The starting design is a 68-residue minibinder that lays two helices against a mostly helical surface of the DUF7674 domain-containing protein from Elizabethkingia meningoseptica.

Target sequence: MMHDKMVKINKKVATEYLKIFYPTIRTEITQLSTGNNFAGIMQAIINHMKLLLKESGVSIISYHMKSMEWLYRNGNSYIKDMIENLFIRSFESLKKLCEHQQWETLYQYIPVKFQEIHLEQIRQDELIINKG

Starting binder sequence: MSNSDDDKRRERVKKDIRKIISRLEKSEEAIIEKIENETDDDDKEDWKELLEFHKEMKEEFKEILDEI

The two are predicted to dock like this:
Amino acid sequence: MMHDKMVKINKKVATEYLKIFYPTIRTEITQLSTGNNFAGIMQAIINHMKLLLKESGVSIISYHMKSMEWLYRNGNSYIKDMIENLFIRSFESLKKLCEHQQWETLYQYIPVKFQEIHLEQIRQDELIINKG
Amino acid sequence: MSNSDDDKRRERVKKDIRKIISRLEKSEEAIIEKIENETDDDDKEDWKELLEFHKEMKEEFKEILDEI
Repeated sequence: MMHDKMVKINKKVATEYLKIFYPTIRTEITQLSTGNNFAGIMQAIINHMKLLLKESGVSIISYHMKSMEWLYRNGNSYIKDMIENLFIRSFESLKKLCEHQQWETLYQYIPVKFQEIHLEQIRQDELIINKG
Repeated sequence: MSNSDDDKRRERVKKDIRKIISRLEKSEEAIIEKIENETDDDDKEDWKELLEFHKEMKEEFKEILDEI
């Protein structure tokens, strides 16, 4: 009859979604998509956010975090893995670009679910280091 | 207002929110076109869900703008 949330967003729809929400880098996303390089698309988005932090205030980041959170919630396992392993992993490099107060402000725009994932990544990294 | 620095920060935030709303308004037509041209039923449903999220996000930013 009626499907619940039947089909999670696939790579094709996610790519077109990202072009809509990141119009400034649409040409780069298109080129990477032609090469079937979704990991490269995620890296292009991360680089764009780093540029925004250098050139603009942190408030525009709220918009991009909401966009990425929606994609995470509705994406298939491949999309979720890419966001976790590339986008969320990049938060440490974003932090390095921020002064302390700027980072504190930016962190408030990070969705709670992404904060939880990031903290778990840090905990797991610390366990790996300590096994040595 | 207690000082002009607070006024400047508030106006900067308002400017950013207006820019976000403008982007959402311009992109709505692109999403509608994706819905109209999509041949895969599951992908079409994904585009419709995006349109609803897009409208909800636009309304959320409009409410924030009115409150500041």

The binder's first helix rests I20 and L24 against a patch formed by the target's F21, I60 and Y63. Its second helix runs from the target's V7 and I9, past Y17 and W70, to K66, presenting W47, L50, F53, M57 and F61 along the way. Salt bridges reach the target's K12, E16 and K66. All structures and outcomes here are computed, not measured. Each variant is compared with the template, the best design up to that point.

The short version for W to E at position 47 is likely worse binding. In the template, this second-helix tryptophan lies across the target's V13, E16 and I20. The variant cannot be docked with confidence, so its contacts are unknown. Glutamate plausibly fails both by removing a broad nonpolar surface and by bringing a negative charge near the target's E16.

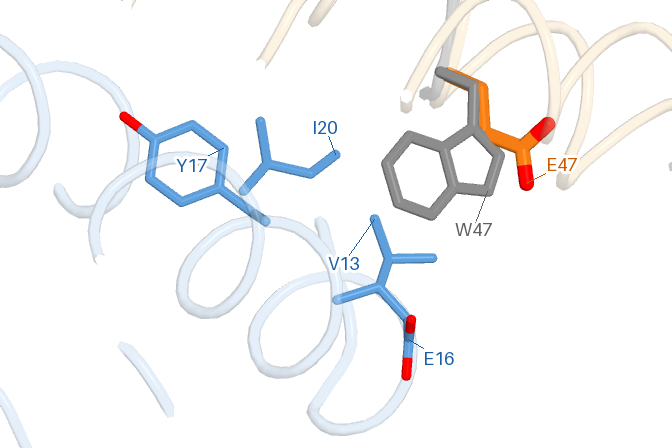
W to E at position 47, overlaid on the template's pose near target V13, E16, Y17 and I20, with the old side chain gray, the new one orange and target residues blue. The close-ups each come from a single predicted structure, whose polar contacts are dashed; some don't hold up in repeat predictions, and the text doesn't count them.

Scoring D to S at position 46 suggests much better binding to the target. This second-helix residue trades aspartate's contact with the target's I9 for a serine contact with V13. Elsewhere, binder E49 now meets the target's W70, and binder H54 both packs against and hydrogen-bonds to its Y17. A small, uncharged side chain may be easier to seat among these aliphatic residues, letting the helix settle more closely. The variant becomes the template.

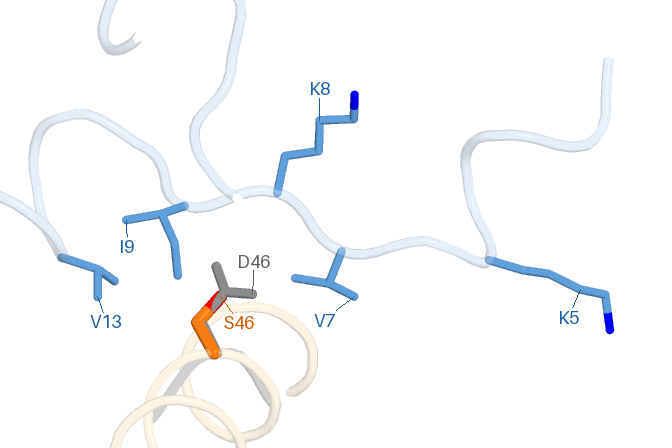
D to S at position 46, with target V7, I9 and V13.

L to M at position 24 is expected to weaken binding sharply. Both side chains reach from the first helix to the target's Y63. The binder picks up contacts with the target's E16, I20 and F21, but its H54 loses both the packing and the hydrogen bond with Y17. Flexible methionine may support the helix pair differently from branched leucine, at the expense of that interaction.

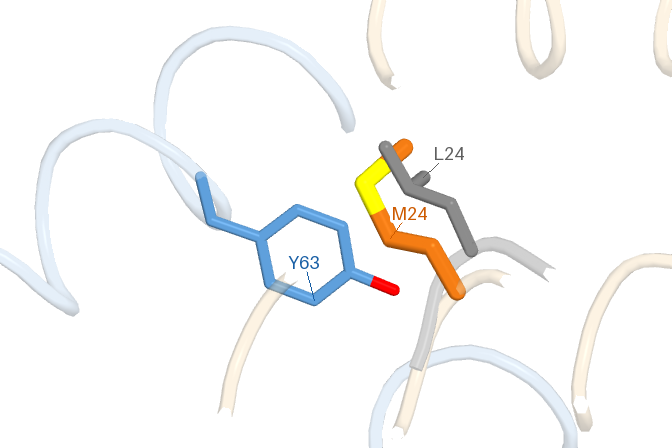
L to M at position 24, with target Y63.

Against this target, the variant with L to Y at position 24 is predicted to bind about as well as the template. Tyrosine keeps the contact with the target's Y63, adds F21 and hydrogen-bonds to S67, while binder D16 and R23 also gain contacts. The site evidently has room for a ring, so bulk alone is unlikely to explain the methionine result. Why the added interactions bring no gain is unclear, and leucine stays.

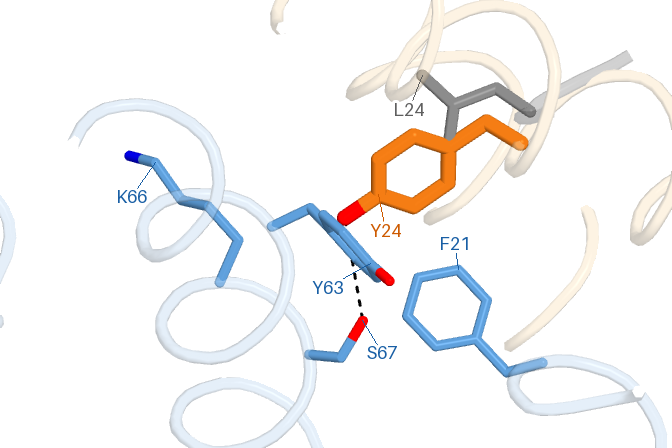
L to Y at position 24, with target F21, Y63 and S67.

Applied to the template, F to E at position 53 strongly disfavors binding in the model. The second-helix phenylalanine lies against the target's K66, S67 and W70. Glutamate keeps only W70 and forms a salt bridge with the target's R73, while binder E49 parts from W70 and H54 from Y17. An ion pair probably cannot repay the loss of a ring that covers both a tryptophan and the hydrocarbon stem of a lysine.

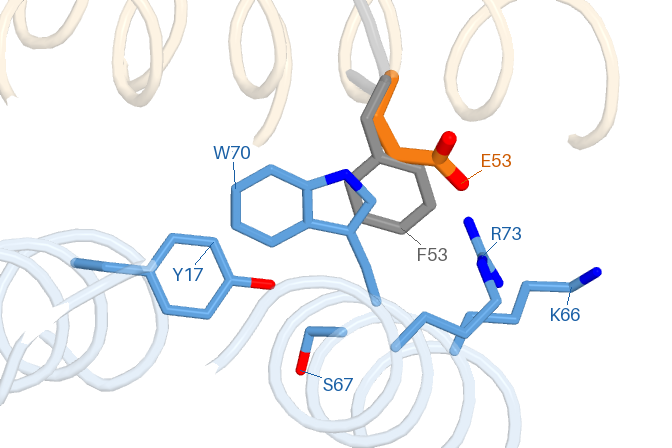
F to E at position 53, with target K66, S67, W70 and R73.

For E to D at position 45, the short version is likely no change in binding. The glutamate, early in the second helix, touches the target's V7, whereas the shorter aspartate holds no lasting contact. The charge is preserved and the lost contact seems to matter little. The template keeps glutamate.

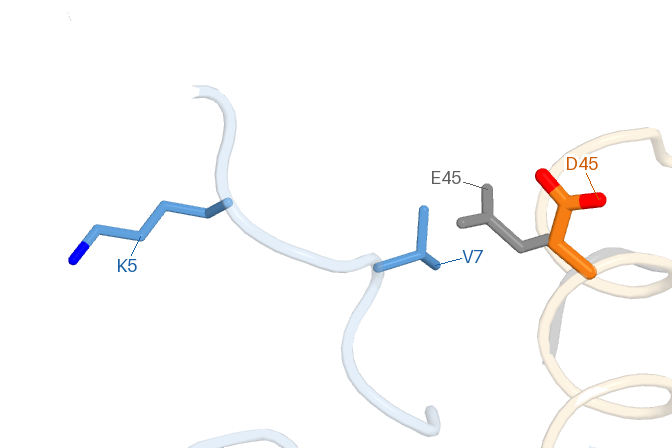
E to D at position 45, with target K5 and V7.

Scoring I to M at position 20 suggests much poorer binding. Both residues pack from the binder's first helix against the target's I60 and Y63, so the contacts do not explain the drop. One possibility is that the stiff, beta-branched isoleucine fits this nonpolar patch closely, whereas methionine must give up more freedom to occupy it.

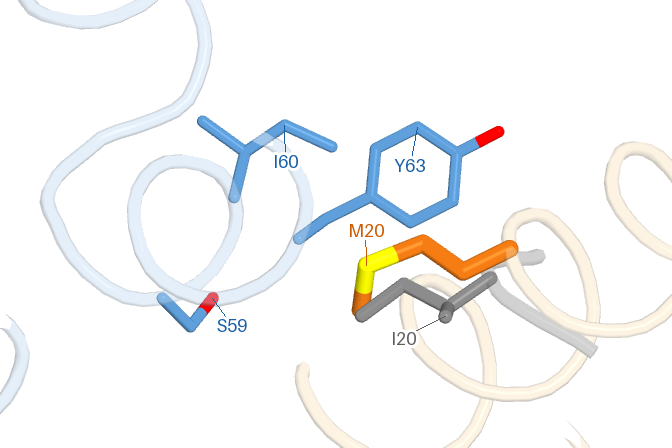
I to M at position 20 of the binder, with target S59, I60 and Y63.

F to N at position 53 is expected to weaken binding. Asparagine still touches the target's W70 but no longer reaches K66 or S67, and binder H54 loses its hydrogen bond to the target's Y17. Because this replacement is neutral, charge is unlikely to be the whole problem with glutamate here. Both smaller, polar residues probably leave the surface under the ring poorly covered.

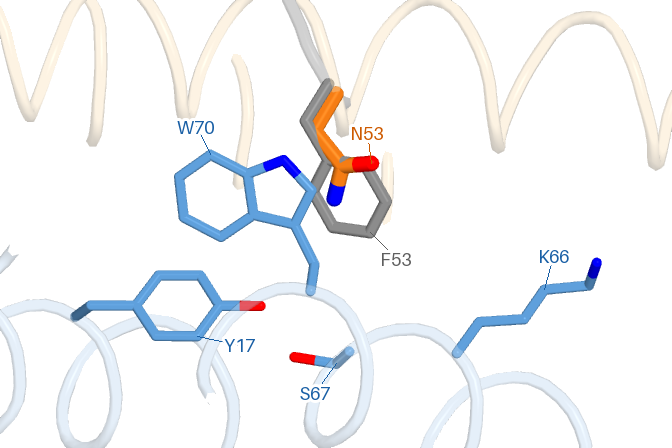
F to N at position 53, with target Y17, K66, S67 and W70.

The variant with F to Y at position 53 is predicted to be a worse binder than the template. Tyrosine stays against the target's K66 and W70 and hydrogen-bonds to the K66 backbone, but loses S67. On the first helix, binder D16 gains the target's I60 while L24 leaves Y63. Aromaticity alone thus seems insufficient, and accommodating the hydroxyl may shift the binder. Phenylalanine, the only wholly nonpolar side chain tested here, remains.

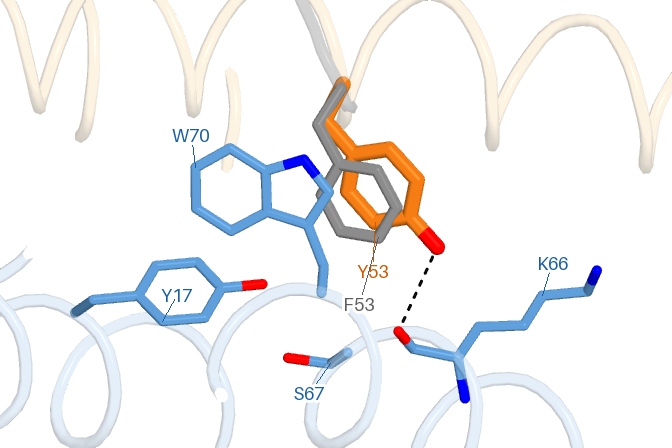
F to Y at position 53, with target K66, S67 and W70.

Applied to the template, S to I at position 27 is predicted to favor binding. The first-helix serine only grazes the target's I20 and Y63, whereas isoleucine packs against its I20 and F21. The larger, nonpolar side chain probably fills space that serine leaves open over a hydrophobic surface. This variant becomes the template, carrying both S46 and I27.

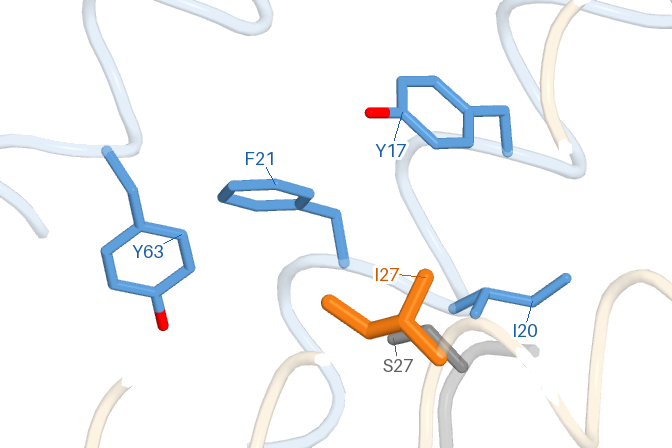
S to I at position 27, with target I20, F21 and Y63.

In short, W to H at position 47 likely means much worse binding. Tryptophan now spans the target's V13, E16, Y17 and I20. Histidine keeps only Y17, although it makes hydrogen bonds to it as well. Contacts along the first helix also rearrange: binder I27 moves from the target's F21 to Y63, binder I20 loses Y63 and gains S59, and binder A30 leaves the target's I20. Together with the glutamate result, this suggests that the breadth of the indole ring helps fix the whole pose.

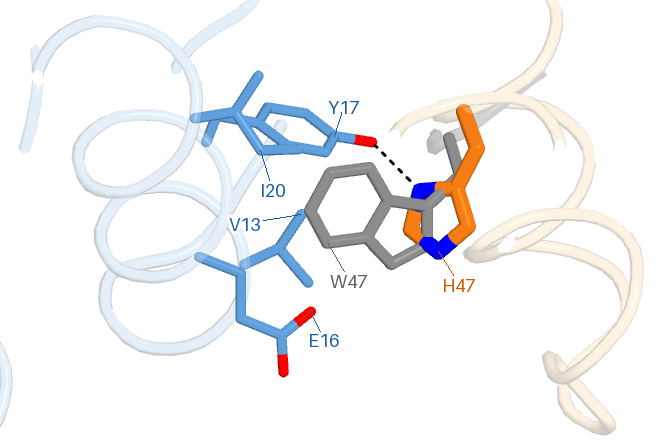
W to H at position 47, with target V13, E16, Y17 and I20.

Scoring E to I at position 60 suggests essentially unchanged binding. The glutamate, late in the binder's second helix, forms a salt bridge with the target's K66, and isoleucine finds no consistent partner. The ion pair may contribute little because water competes for both charges at the rim of the interface. The edit is not carried forward.

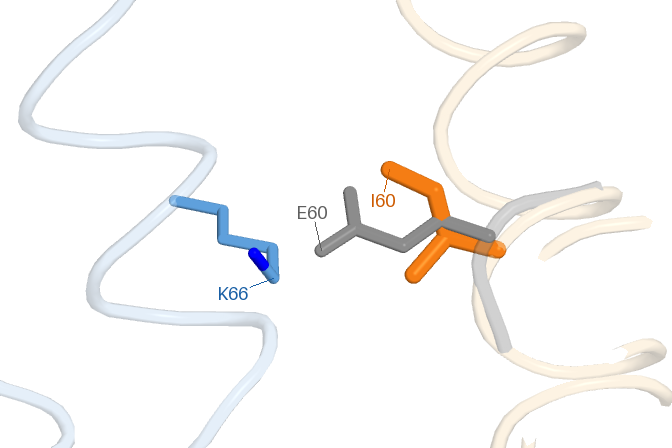
E to I at position 60 of the binder, with target K66.

E to I at position 45 is expected to leave binding about as it is. In this template, glutamate only brushes the target's V7, and isoleucine packs against it. Since neither losing this contact with aspartate nor firming it with isoleucine matters much, the position appears peripheral. Glutamate is retained.

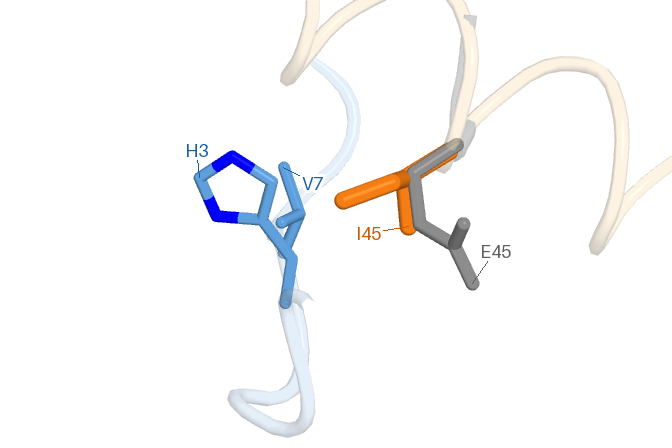
E to I at position 45, with target H3 and V7.

With E to A at position 49, the variant is predicted to be about as good a binder as the template. Glutamate on the second helix touches the target's W70, and alanine keeps that contact and adds V7. The carboxylate therefore seems dispensable, and the contact may need only the base of the side chain. The template is unchanged.

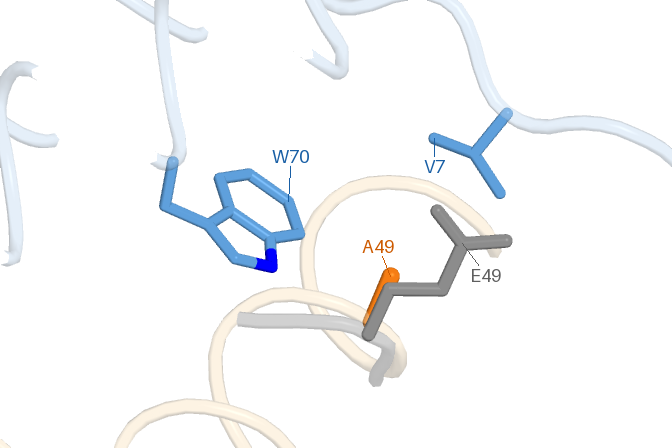
E to A at position 49, with target V7 and W70.

Applied to the template, I to V at position 31 is roughly binding-neutral in the model. The first-helix isoleucine only just reaches the target's Y17, and valine, one carbon shorter, makes no persistent contact. So marginal an interaction probably costs little to lose. Isoleucine stays.

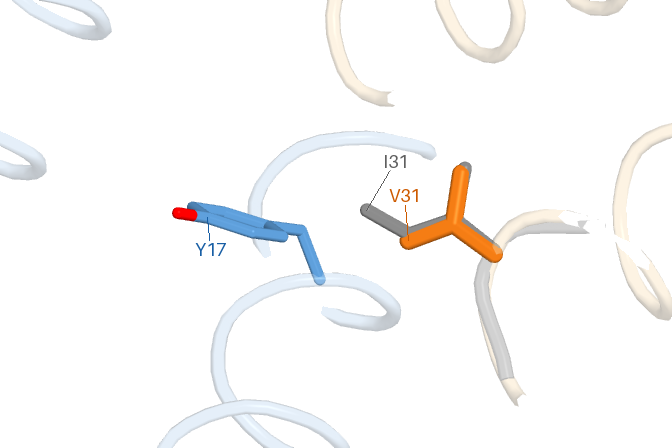
I to V at position 31, with target Y17.

The short version for F to Y at position 61 is likely little or no change in binding. Both rings pack from the second helix against the target's Y63 and K66, and tyrosine adds hydrogen bonds to its S62 and the Y63 backbone. These bonds may merely replace ones the hydroxyl would make with water. The edit is not adopted.

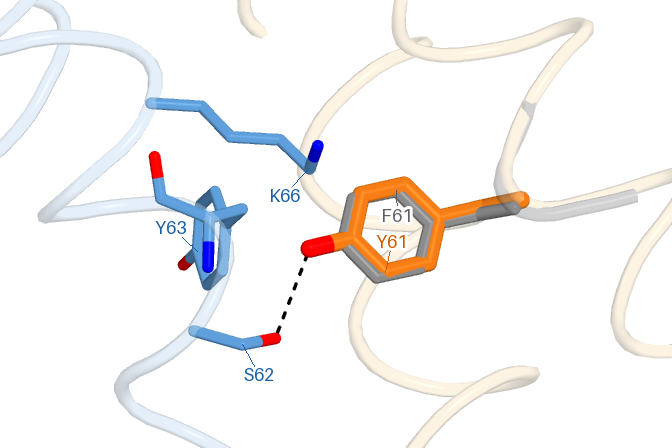
F to Y at position 61, with target S62, Y63 and K66.

The best design overall carries two edits, D to S at position 46 and S to I at position 27. It has a confidently modelled interface and is predicted to bind far better than the starting design.

Final binder sequence: MSNSDDDKRRERVKKDIRKIISRLEKIEEAIIEKIENETDDDDKESWKELLEFHKEMKEEFKEILDEI

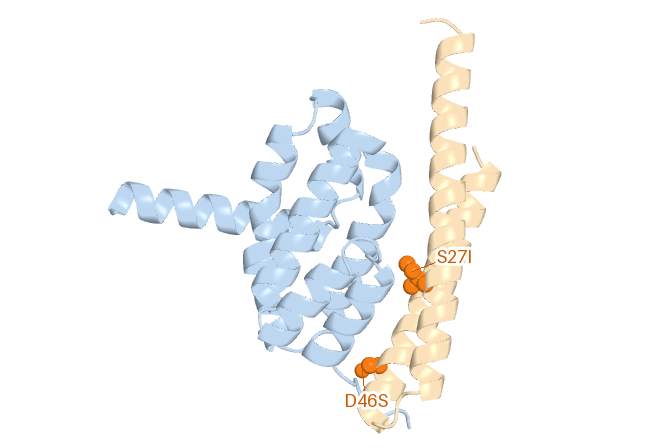
The final complex, with the target pale blue, the binder pale orange and the side chains that differ from the start as orange spheres.

For this target, the predictions favor close nonpolar packing at a few binder positions. They favor tryptophan at 47 across the target's V13, E16, Y17 and I20, phenylalanine at 53 against its K66, S67 and W70, and isoleucine at 20 on its I60 and Y63. Position 27 does better with isoleucine than serine over the target's I20 and F21, position 24 accepts leucine or tyrosine against its Y63, and position 46 prefers small, neutral serine to aspartate beside its V13. Binder H54 is not edited directly, but its hydrogen bond to the target's Y17 appears with the largest predicted gain and vanishes in several poorer variants, so it looks worth preserving.

The predictions disfavor methionine at binder positions 20 and 24, smaller polar residues at 47 and 53, and even an added hydroxyl at 53. Positions 31, 45, 49, 60 and 61 tolerate the edits tested. New hydrogen bonds or salt bridges from an edited side chain bring no predicted improvement here, and they do not appear to compensate for lost packing.